# Designing an antibody against a DUF6894 protein

The target is a DUF6894 domain-containing protein from Methylobacterium: MPRYFFDVHDGGPEFDDTGTELAGPDESYAKARSLLPDIAREEIPRNGDHRTFTVLVKDENGQPVYSATLTYAGIRLQR

The starting antibody Fv, with heavy (HC) and light (LC) chains each numbered sequentially: VH: QVQLVQSGAEVKKPGASVKVSCKAFGYFANIDKIHWVRQAPGQGLEWVGWINMDNGGTNYAQKFQGRVTMTRDTSISTAYMELSRLRSDDTAVYYCARNLFYKKYPDIWGQGTMVTVSS VL: DIQMTQSPSSVSASVGDRVTIACRASESINNYLNWYQQRPGKAPQLLIYAASSLESGVPSRFSGSGSGTDFTLTINSLQPEDFATYYCQQGYTLRWTFGGGTKLEIK

Folding the sequences together gives this model.
Amino acid sequence: MPRYFFDVHDGGPEFDDTGTELAGPDESYAKARSLLPDIAREEIPRNGDHRTFTVLVKDENGQPVYSATLTYAGIRLQR
Amino acid sequence: QVQLVQSGAEVKKPGASVKVSCKAFGYFANIDKIHWVRQAPGQGLEWVGWINMDNGGTNYAQKFQGRVTMTRDTSISTAYMELSRLRSDDTAVYYCARNLFYKKYPDIWGQGTMVTVSS
Amino acid sequence: DIQMTQSPSSVSASVGDRVTIACRASESINNYLNWYQQRPGKAPQLLIYAASSLESGVPSRFSGSGSGTDFTLTINSLQPEDFATYYCQQGYTLRWTFGGGTKLEIK
């Protein structure tokens, strides 16, 4: 099965050096979409009002095949 | 928020086996690895291995190959480390540590489990 | 596996002193070097990741530097709570290796 790598950008890149065997590119897009909410759930409560997370999916040749970004922006509305 | 809570202290005789548990409380994403690290009394930290909580894959330090088995039960968010054919020099505190897949470091450690091997 | 050499093995210092601890890797680990503090009877706690980035909640008197094979932890203006054992650890591979530790003792 092809192997896909899921790099996470949260202030700077964290490279996936293990990878995951998946049936094809569609499965890699689906995994990226599922990873983003999990990362956000873990990180946002700990790290304040403004965070941006990007998952960059690469194939075995290092070629980007998908990018997804989730942005959290909280605004304090008291006077 | 996330805590790792380990099983209680164990006293074993040489030749026995011990199984230490590490239960995650709070959100436990399928994106985590659990590493096991031990520390003999008065000594430094020694890596034992890791388990991928998502797929059950493992990697062990060469010193422990053939004696250590790491497993997990995702239904109760628990990782296990079993060490067999215990020797007196296996006496140590055994820690579990959570390593999120997108980090190059653990962010949360368990409290440690003292395993004493004595005749 | 990558070997980590830490020096000194112990340091005696006074409150207010500046202390520097060295860590050397047997091969390049880029900046994937972590520093931990361990108080007696407690689990290690992360201080610094990626050679120089402070973990959340860590006082700014702690700093890290280096890349490749040579790394340094510096503690400016020691406080009573800083007397502990310090470990470096490479995170370049998932097969973690730790330095031998540096015990920081009150003079």
């Amino acid at each position: 099965m092809p192997r896909y790598f899921f790099d996470v950008h949260d202030g700077g890149p964290e490279f996936d050096d293990t990878g995951t065997e998946l049936a094809g590119p569609d499965e890699s897009y689906a995994k990226a979409r599922s990873l983003l909410p999990d990362i956000a759930r873990e990180e946002i409560p700990r790290n304040g009002d403004h965070r941006t997370f990007t998952v960059l999916v690469k194939d075995e040749n290092g070629q980007p095949v998908y990018s997804a970004t989730l942005t959290y922006a909280g605004i304090r509305l008291q006077r | 928020q996330v805590q790792l809570v380990q099983s209680g202290a164990e006293v074993k005789k040489p030749g026995a086996s011990v199984k230490v548990s590490c239960k995650a409380f709070g959100y436990f994403a399928n994106i985590d690895k659990i590493h096991w690290v031990r520390q003999a009394p008065g000594q430094g930290l020694e890596w034992v291995g890791w388990i991928n909580m998502d797929n059950g894959g493992t990697n062990y330090a060469q010193k422990f190959q053939g004696r250590v088995t790491m497993t997990r039960d995702t239904s109760i968010s628990t990782a296990y480390m079993e060490l067999s054919r215990l020797r007196s020099d296996d006496t140590a505190v055994y820690y579990c540590a959570r390593n999120l897949f997108y980090k190059k470091y653990p962010d949360i450690w368990g409290q440690g489990t003292m395993v004493t091997v004595s005749s | 596996d990558i070997q980590m050499t830490q020096s000194p093995s112990s340091v005696s210092a006074s409150v207010g002193d500046r202390v520097t601890i060295a860590c050397r890797a047997s091969e390049s680990i880029n900046n994937y070097l972590n520093w931990y503090q361990q108080r007696p009877g407690k689990a290690p706690q992360l201080l610094i990741y990626a050679a120089s980035s402070l973990e959340s909640g860590v006082p700014s008197r702690f700093s890290g530097s280096g890349s490749g094979t040579d790394f340094t932890l510096t503690i400016n203006s020691l406080q009573p709570e800083d007397f502990a054992t310090y470990y470096c650890q490479q995170g370049y591979t998932l097969r973690w290796t730790f330095g031998g530790g540096t015990k920081l003792e009150i003079k």

All structures and binding effects described here are computed predictions, not experimental measurements.

## The third loops of both chains

Problem: HC Arg98 forms a salt bridge with target Glu42, close to the like charge of target Arg46. What happens on changing HC arginine 98 to lysine?

Solution: The calculation disfavors this mutant, so the starting design stays. No reliable pose emerges for it. Charge alone seems insufficient, perhaps because the salt bridge needs arginine's reach and broad guanidinium group.

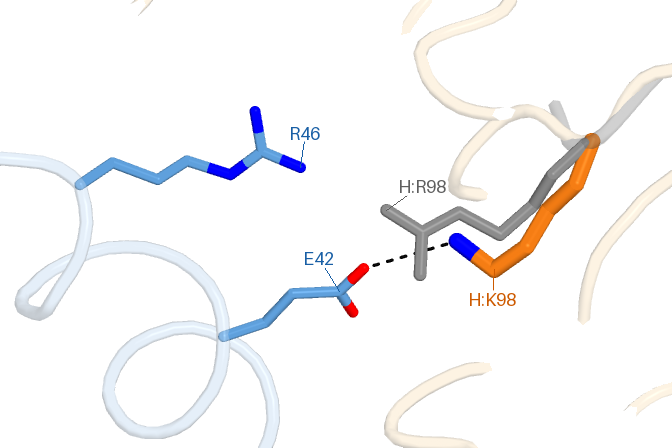
HC arginine 98 to lysine, with the old side chain gray, the new one orange, and target Glu42 and Arg46 blue. In every panel, a dashed line is a polar contact in that particular model; the text goes by what most predictions agree on, which may be fewer bonds.

Problem: HC Phe101 rests against target Val8 and Leu35, while LC Tyr92 has no stable target contact. How does the design fare with HC phenylalanine 101 to tyrosine plus LC tyrosine 92 to histidine?

Solution: The pair comes out ahead in the prediction, and both substitutions are kept. HC Tyr101 hydrogen-bonds to the backbone of target Phe6 and lies against target Phe6, Asp16 and Leu35. LC His92 grazes target Asp17. The added hydroxyl plausibly anchors the ring, but this mutant alone cannot divide the credit.

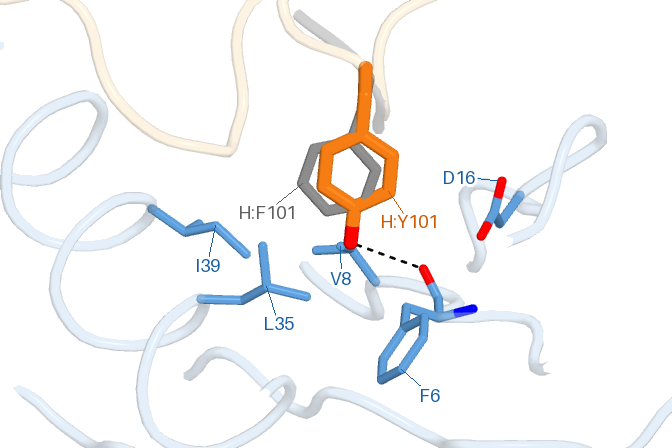
HC phenylalanine 101 to tyrosine, with target Phe6, Val8, Asp16, Leu35 and Ile39.

Problem: HC Tyr102 sits against target Val8 and Ile39 and hydrogen-bonds to target Glu43. What does HC tyrosine 102 to tryptophan do?

Solution: It comes out behind in the prediction and is dropped. Tryptophan keeps those contacts and adds target Glu42, but HC Asp54 loses its salt bridge to target Lys31. The larger ring may shift the binder enough to disturb that pairing.

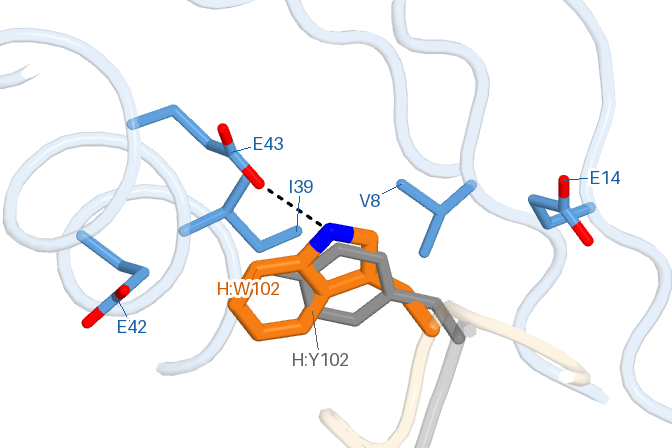
HC tyrosine 102 to tryptophan, with target Val8, Glu14, Ile39, Glu42 and Glu43.

## The first HC loop

Problem: HC Asn30 lightly brushes target Ser34, Leu35 and Asp38. What follows from HC asparagine 30 to serine?

Solution: Serine is disfavored by the calculation, so asparagine stays. The new residue only skims target Leu35 and Asp38, and HC Ile31 loses contact with target Asp38. Serine may be too short to seat the loop against this helix.

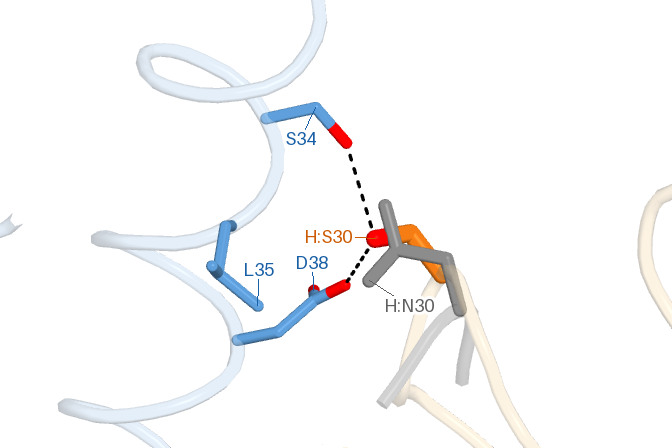
HC asparagine 30 to serine, with target Ser34, Leu35 and Asp38.

Problem: Beside the same helix residues, how does HC asparagine 30 to phenylalanine compare with the best design so far?

Solution: It is predicted to be severely damaging and is discarded. Its pose is too uncertain to read contacts from. Taken with serine, the result suggests that this position suits a medium-sized polar side chain.

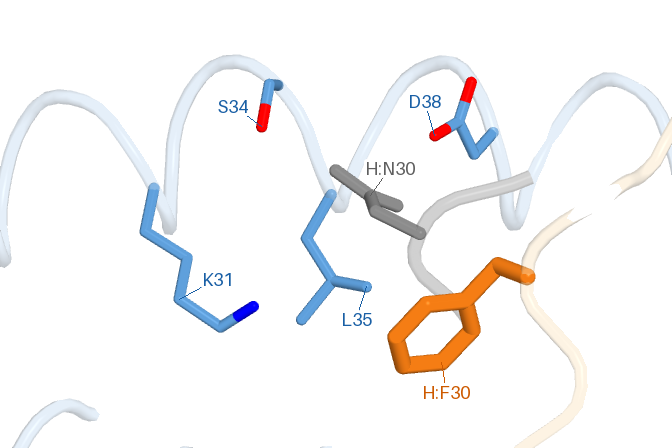
HC asparagine 30 to phenylalanine, with target Lys31, Ser34, Leu35 and Asp38.

Problem: HC Asp32 makes no lasting contact with the target. What is the effect of HC aspartate 32 to threonine?

Solution: The calculation strongly favors this mutant, which becomes the best design so far. Threonine has no lasting target contact either, but HC Phe28 now meets target Asp38, and HC Asn30 settles against target Leu35. The benefit looks indirect: threonine may reshape the loop, or removing a negative charge may ease the approach to an acidic surface.

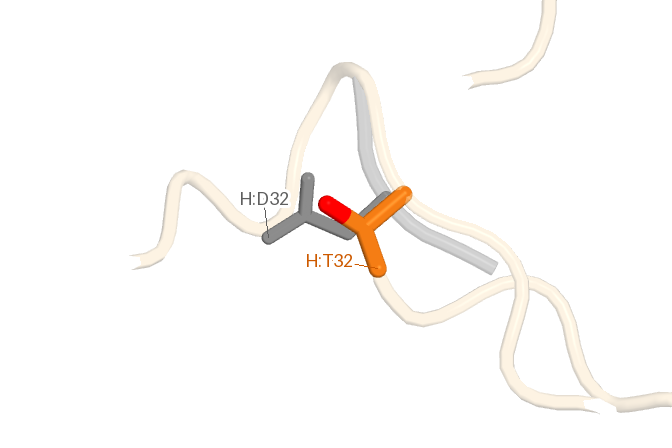
HC aspartate 32 to threonine, with no target residue close enough to draw.

## The LC edge and the target's helical face

Problem: LC His92 makes glancing contact with target Asp17. What happens with LC histidine 92 to tyrosine, which restores the starting residue?

Solution: The prediction is essentially unchanged, and histidine stays. Tyrosine finds no stable target contact. This suggests that HC Tyr101 supplies the gain in the earlier paired substitution.

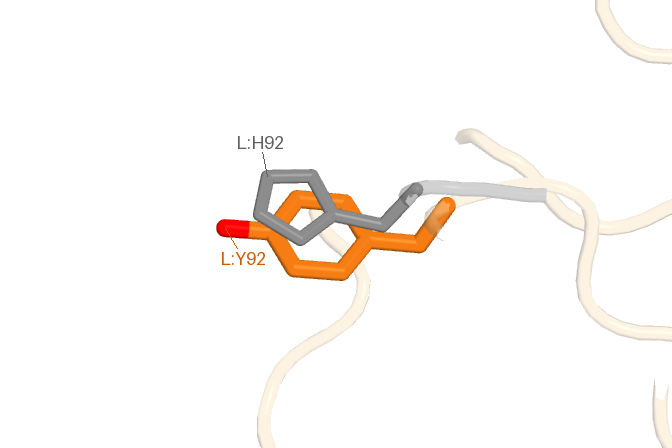
LC histidine 92 to tyrosine, with no target residue near enough to show.

Problem: HC Leu100 leans on target Glu42. How does HC leucine 100 to glycine fare?

Solution: It comes out far behind in the prediction, so leucine remains. The mutant has no dependable pose. Glycine removes the side chain and frees the backbone, so it may both leave a gap and loosen this central loop.

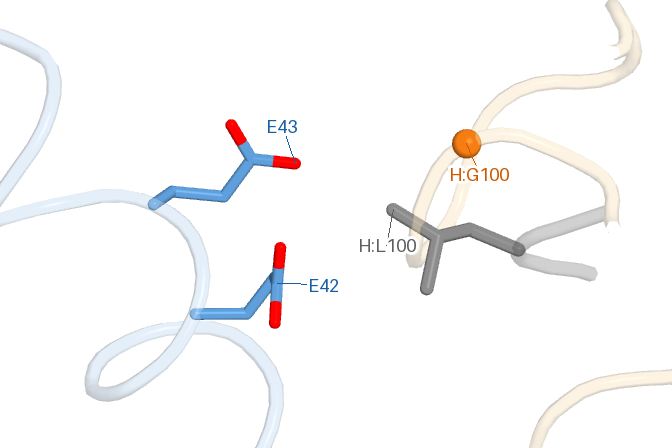
HC leucine 100 to glycine, laid onto the earlier design's pose, with target Glu42 and Glu43.

Problem: HC Phe28 lies against target Asp38 and Arg41. What comes of HC phenylalanine 28 to isoleucine?

Solution: This substitution is predicted to be advantageous and is carried forward. Isoleucine keeps both contacts and reaches target Glu42, as HC Ile31 now does too. HC Asn30 trades its packing against target Leu35 for hydrogen bonds to target Lys31 and Ser34. A compact, branched side chain probably lets the loop fit the helix more closely.

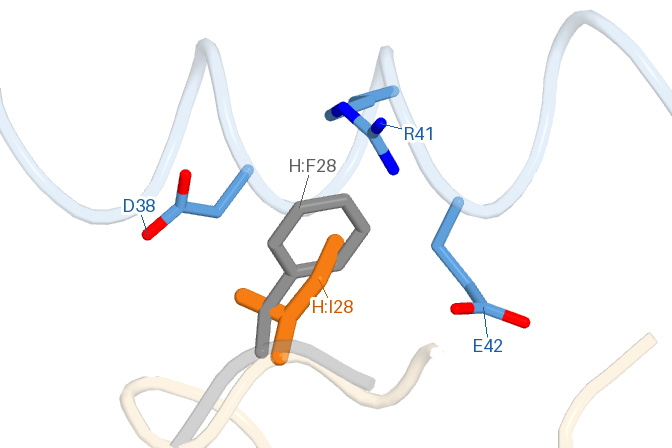
HC phenylalanine 28 to isoleucine, with target Asp38, Arg41 and Glu42.

Problem: With HC Ile28 in place, LC His92 still grazes target Asp17. What does LC histidine 92 to tyrosine do in this setting?

Solution: Again it is predicted to be tolerated without gain, and histidine is retained. Tyrosine also just brushes target Asp17, so neither ring appears to contribute much.

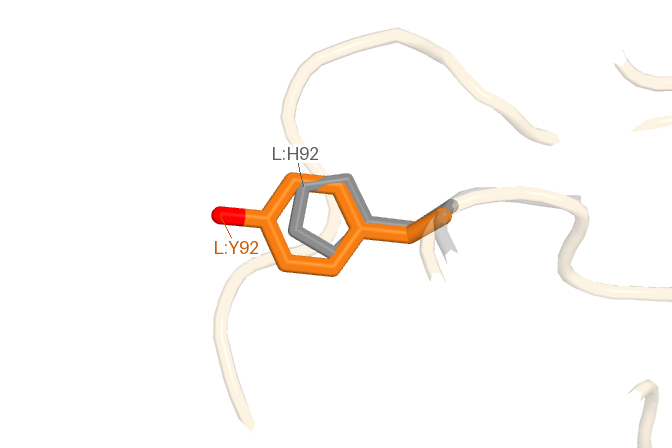
LC histidine 92 to tyrosine, with no target residue within drawing range.

Problem: HC Ile28 contacts target Asp38, Arg41 and Glu42. Where does HC isoleucine 28 to glycine leave the design?

Solution: The mutant is disfavored by the calculation and set aside. Glycine retains only a faint contact with target Asp38. HC Asn30 returns to target Leu35, losing its hydrogen bonds to target Lys31 and Ser34, and HC Lys104 loses one to the backbone of target Phe15. Position 28 seems to need enough bulk to brace the loop, so smaller helps only up to a point.

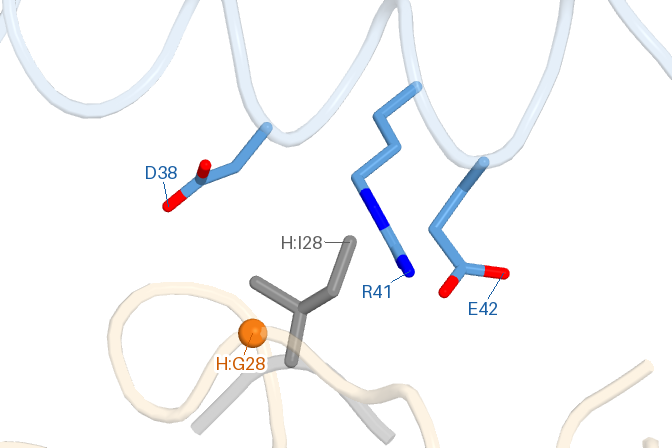
HC isoleucine 28 to glycine, with target Asp38, Arg41 and Glu42.

Problem: HC Ile31 nestles against target Asp38, Ile39 and Glu42, while HC Arg98 pairs with target Glu42 near target Arg46. What results from combining HC isoleucine 31 to leucine with HC arginine 98 to asparagine?

Solution: The combination is predicted to be highly damaging, and neither substitution is kept. HC Leu31 touches target Leu35 and Asp38, HC Asn98 has no stable partner on the target, and HC Asn30 loses its hydrogen bonds to target Ser34. Both changed positions let go of target Glu42, a likely cost, though their separate effects are unknown.

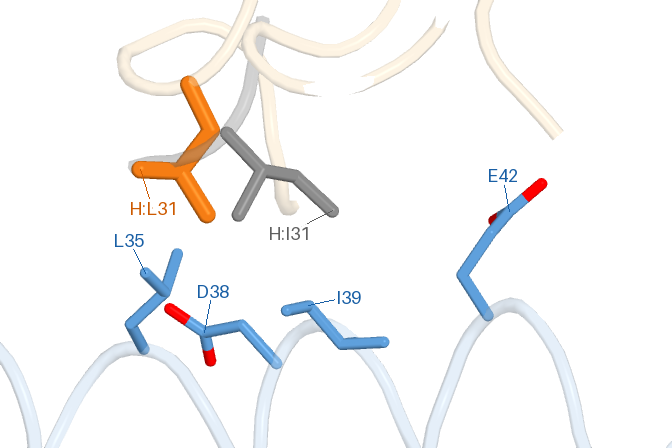
HC isoleucine 31 to leucine, with target Leu35, Asp38, Ile39 and Glu42.

## In and around the third HC loop

Problem: HC Pro106 has no persistent target contact. What happens with HC proline 106 to leucine?

Solution: Leucine is favored by the calculation and joins the best design so far. It has no persistent target contact either, so contacts do not explain the gain. Releasing proline's backbone constraint may help the loop settle.

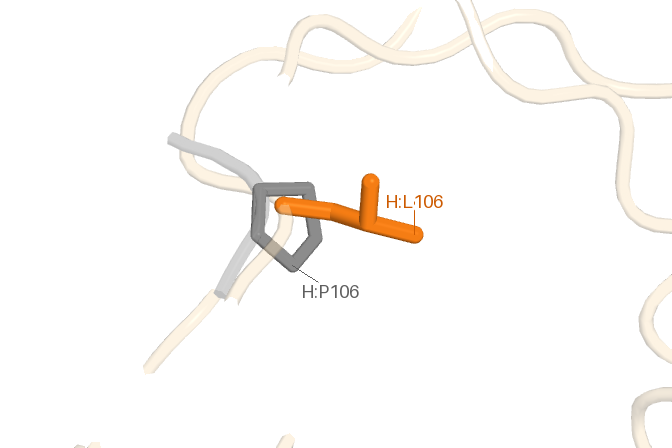
HC proline 106 to leucine, with no target residue close enough to appear.

Problem: LC Leu94 only skims target Asp17. How does LC leucine 94 to lysine fare?

Solution: It comes out about level in the prediction, and leucine stays. Lysine makes no steady contact with the target. An opposite charge nearby does not guarantee a salt bridge, and this flexible side chain may simply remain in water.

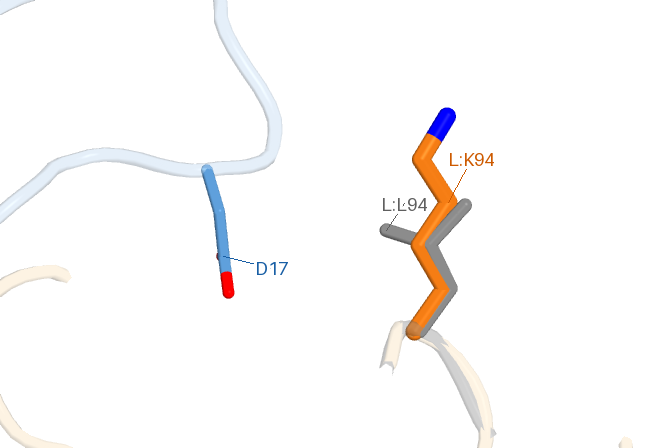
LC leucine 94 to lysine, with target Asp17.

Problem: HC Tyr101 hydrogen-bonds to the backbone of target Phe6 and rests on target Phe6, Asp16 and Leu35. What does HC tyrosine 101 to arginine do?

Solution: Arginine comes out behind in the prediction, so tyrosine is kept. Arginine preserves the backbone bond, touches target Val8 and Glu14, and forms a salt bridge with the latter. HC Lys103 gains one with target Glu43. However, the ring's packing disappears, HC Ile28 leaves target Glu42, and HC Lys33 and Trp50 lose target Thr18. The new charge pairs apparently cannot repay these losses.

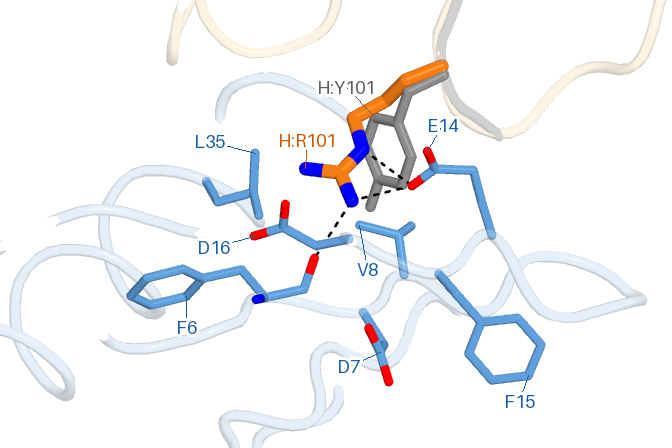
HC tyrosine 101 to arginine, with the old binder laid onto the new pose, near target residues including Phe6, Val8, Glu14, Asp16 and Leu35.

## The whole interface

The best design overall comes out far ahead of the start in the prediction: VH: QVQLVQSGAEVKKPGASVKVSCKAFGYIANITKIHWVRQAPGQGLEWVGWINMDNGGTNYAQKFQGRVTMTRDTSISTAYMELSRLRSDDTAVYYCARNLYYKKYLDIWGQGTMVTVSS VL: DIQMTQSPSSVSASVGDRVTIACRASESINNYLNWYQQRPGKAPQLLIYAASSLESGVPSRFSGSGSGTDFTLTINSLQPEDFATYYCQQGHTLRWTFGGGTKLEIK

It differs from the start at HC Ile28, Thr32, Tyr101 and Leu106 and at LC His92, and its interface is modelled with confidence.

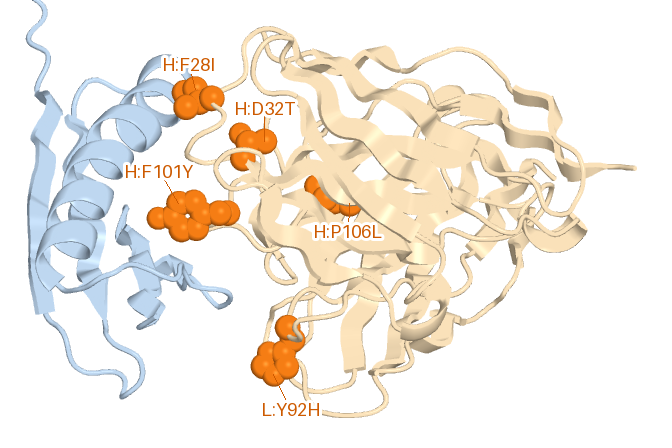
The final complex, with the target pale blue, the binder pale orange, and side chains that differ from the start as orange spheres.

Along the target's helical face, the predictions favor branched hydrophobic side chains at HC 28, 31 and 100, together covering target Asp38, Ile39, Arg41 and Glu42. Even charged residues offer carbon surfaces for such packing. Polar partners complete the fit: HC Asn30 hydrogen-bonds to target Lys31, Ser34 and Asp38, HC Asp54 pairs with target Lys31, and HC Arg98 with target Glu42.

Where the target's strands meet the helix, they favor tyrosines at HC 101 and 102, whose rings pack while they hydrogen-bond to the target's Phe6 backbone and Glu43 side chain. Away from direct contact, they prefer threonine at HC 32 and leucine at HC 106, and are indifferent to the substitutions tried at LC 92 and 94.

The predictions argue against glycine at HC 28 or 100, serine or phenylalanine at HC 30, aspartate at HC 32, tryptophan at HC 102, replacing HC Arg98, and trading the ring at HC 101 for extra salt bridges.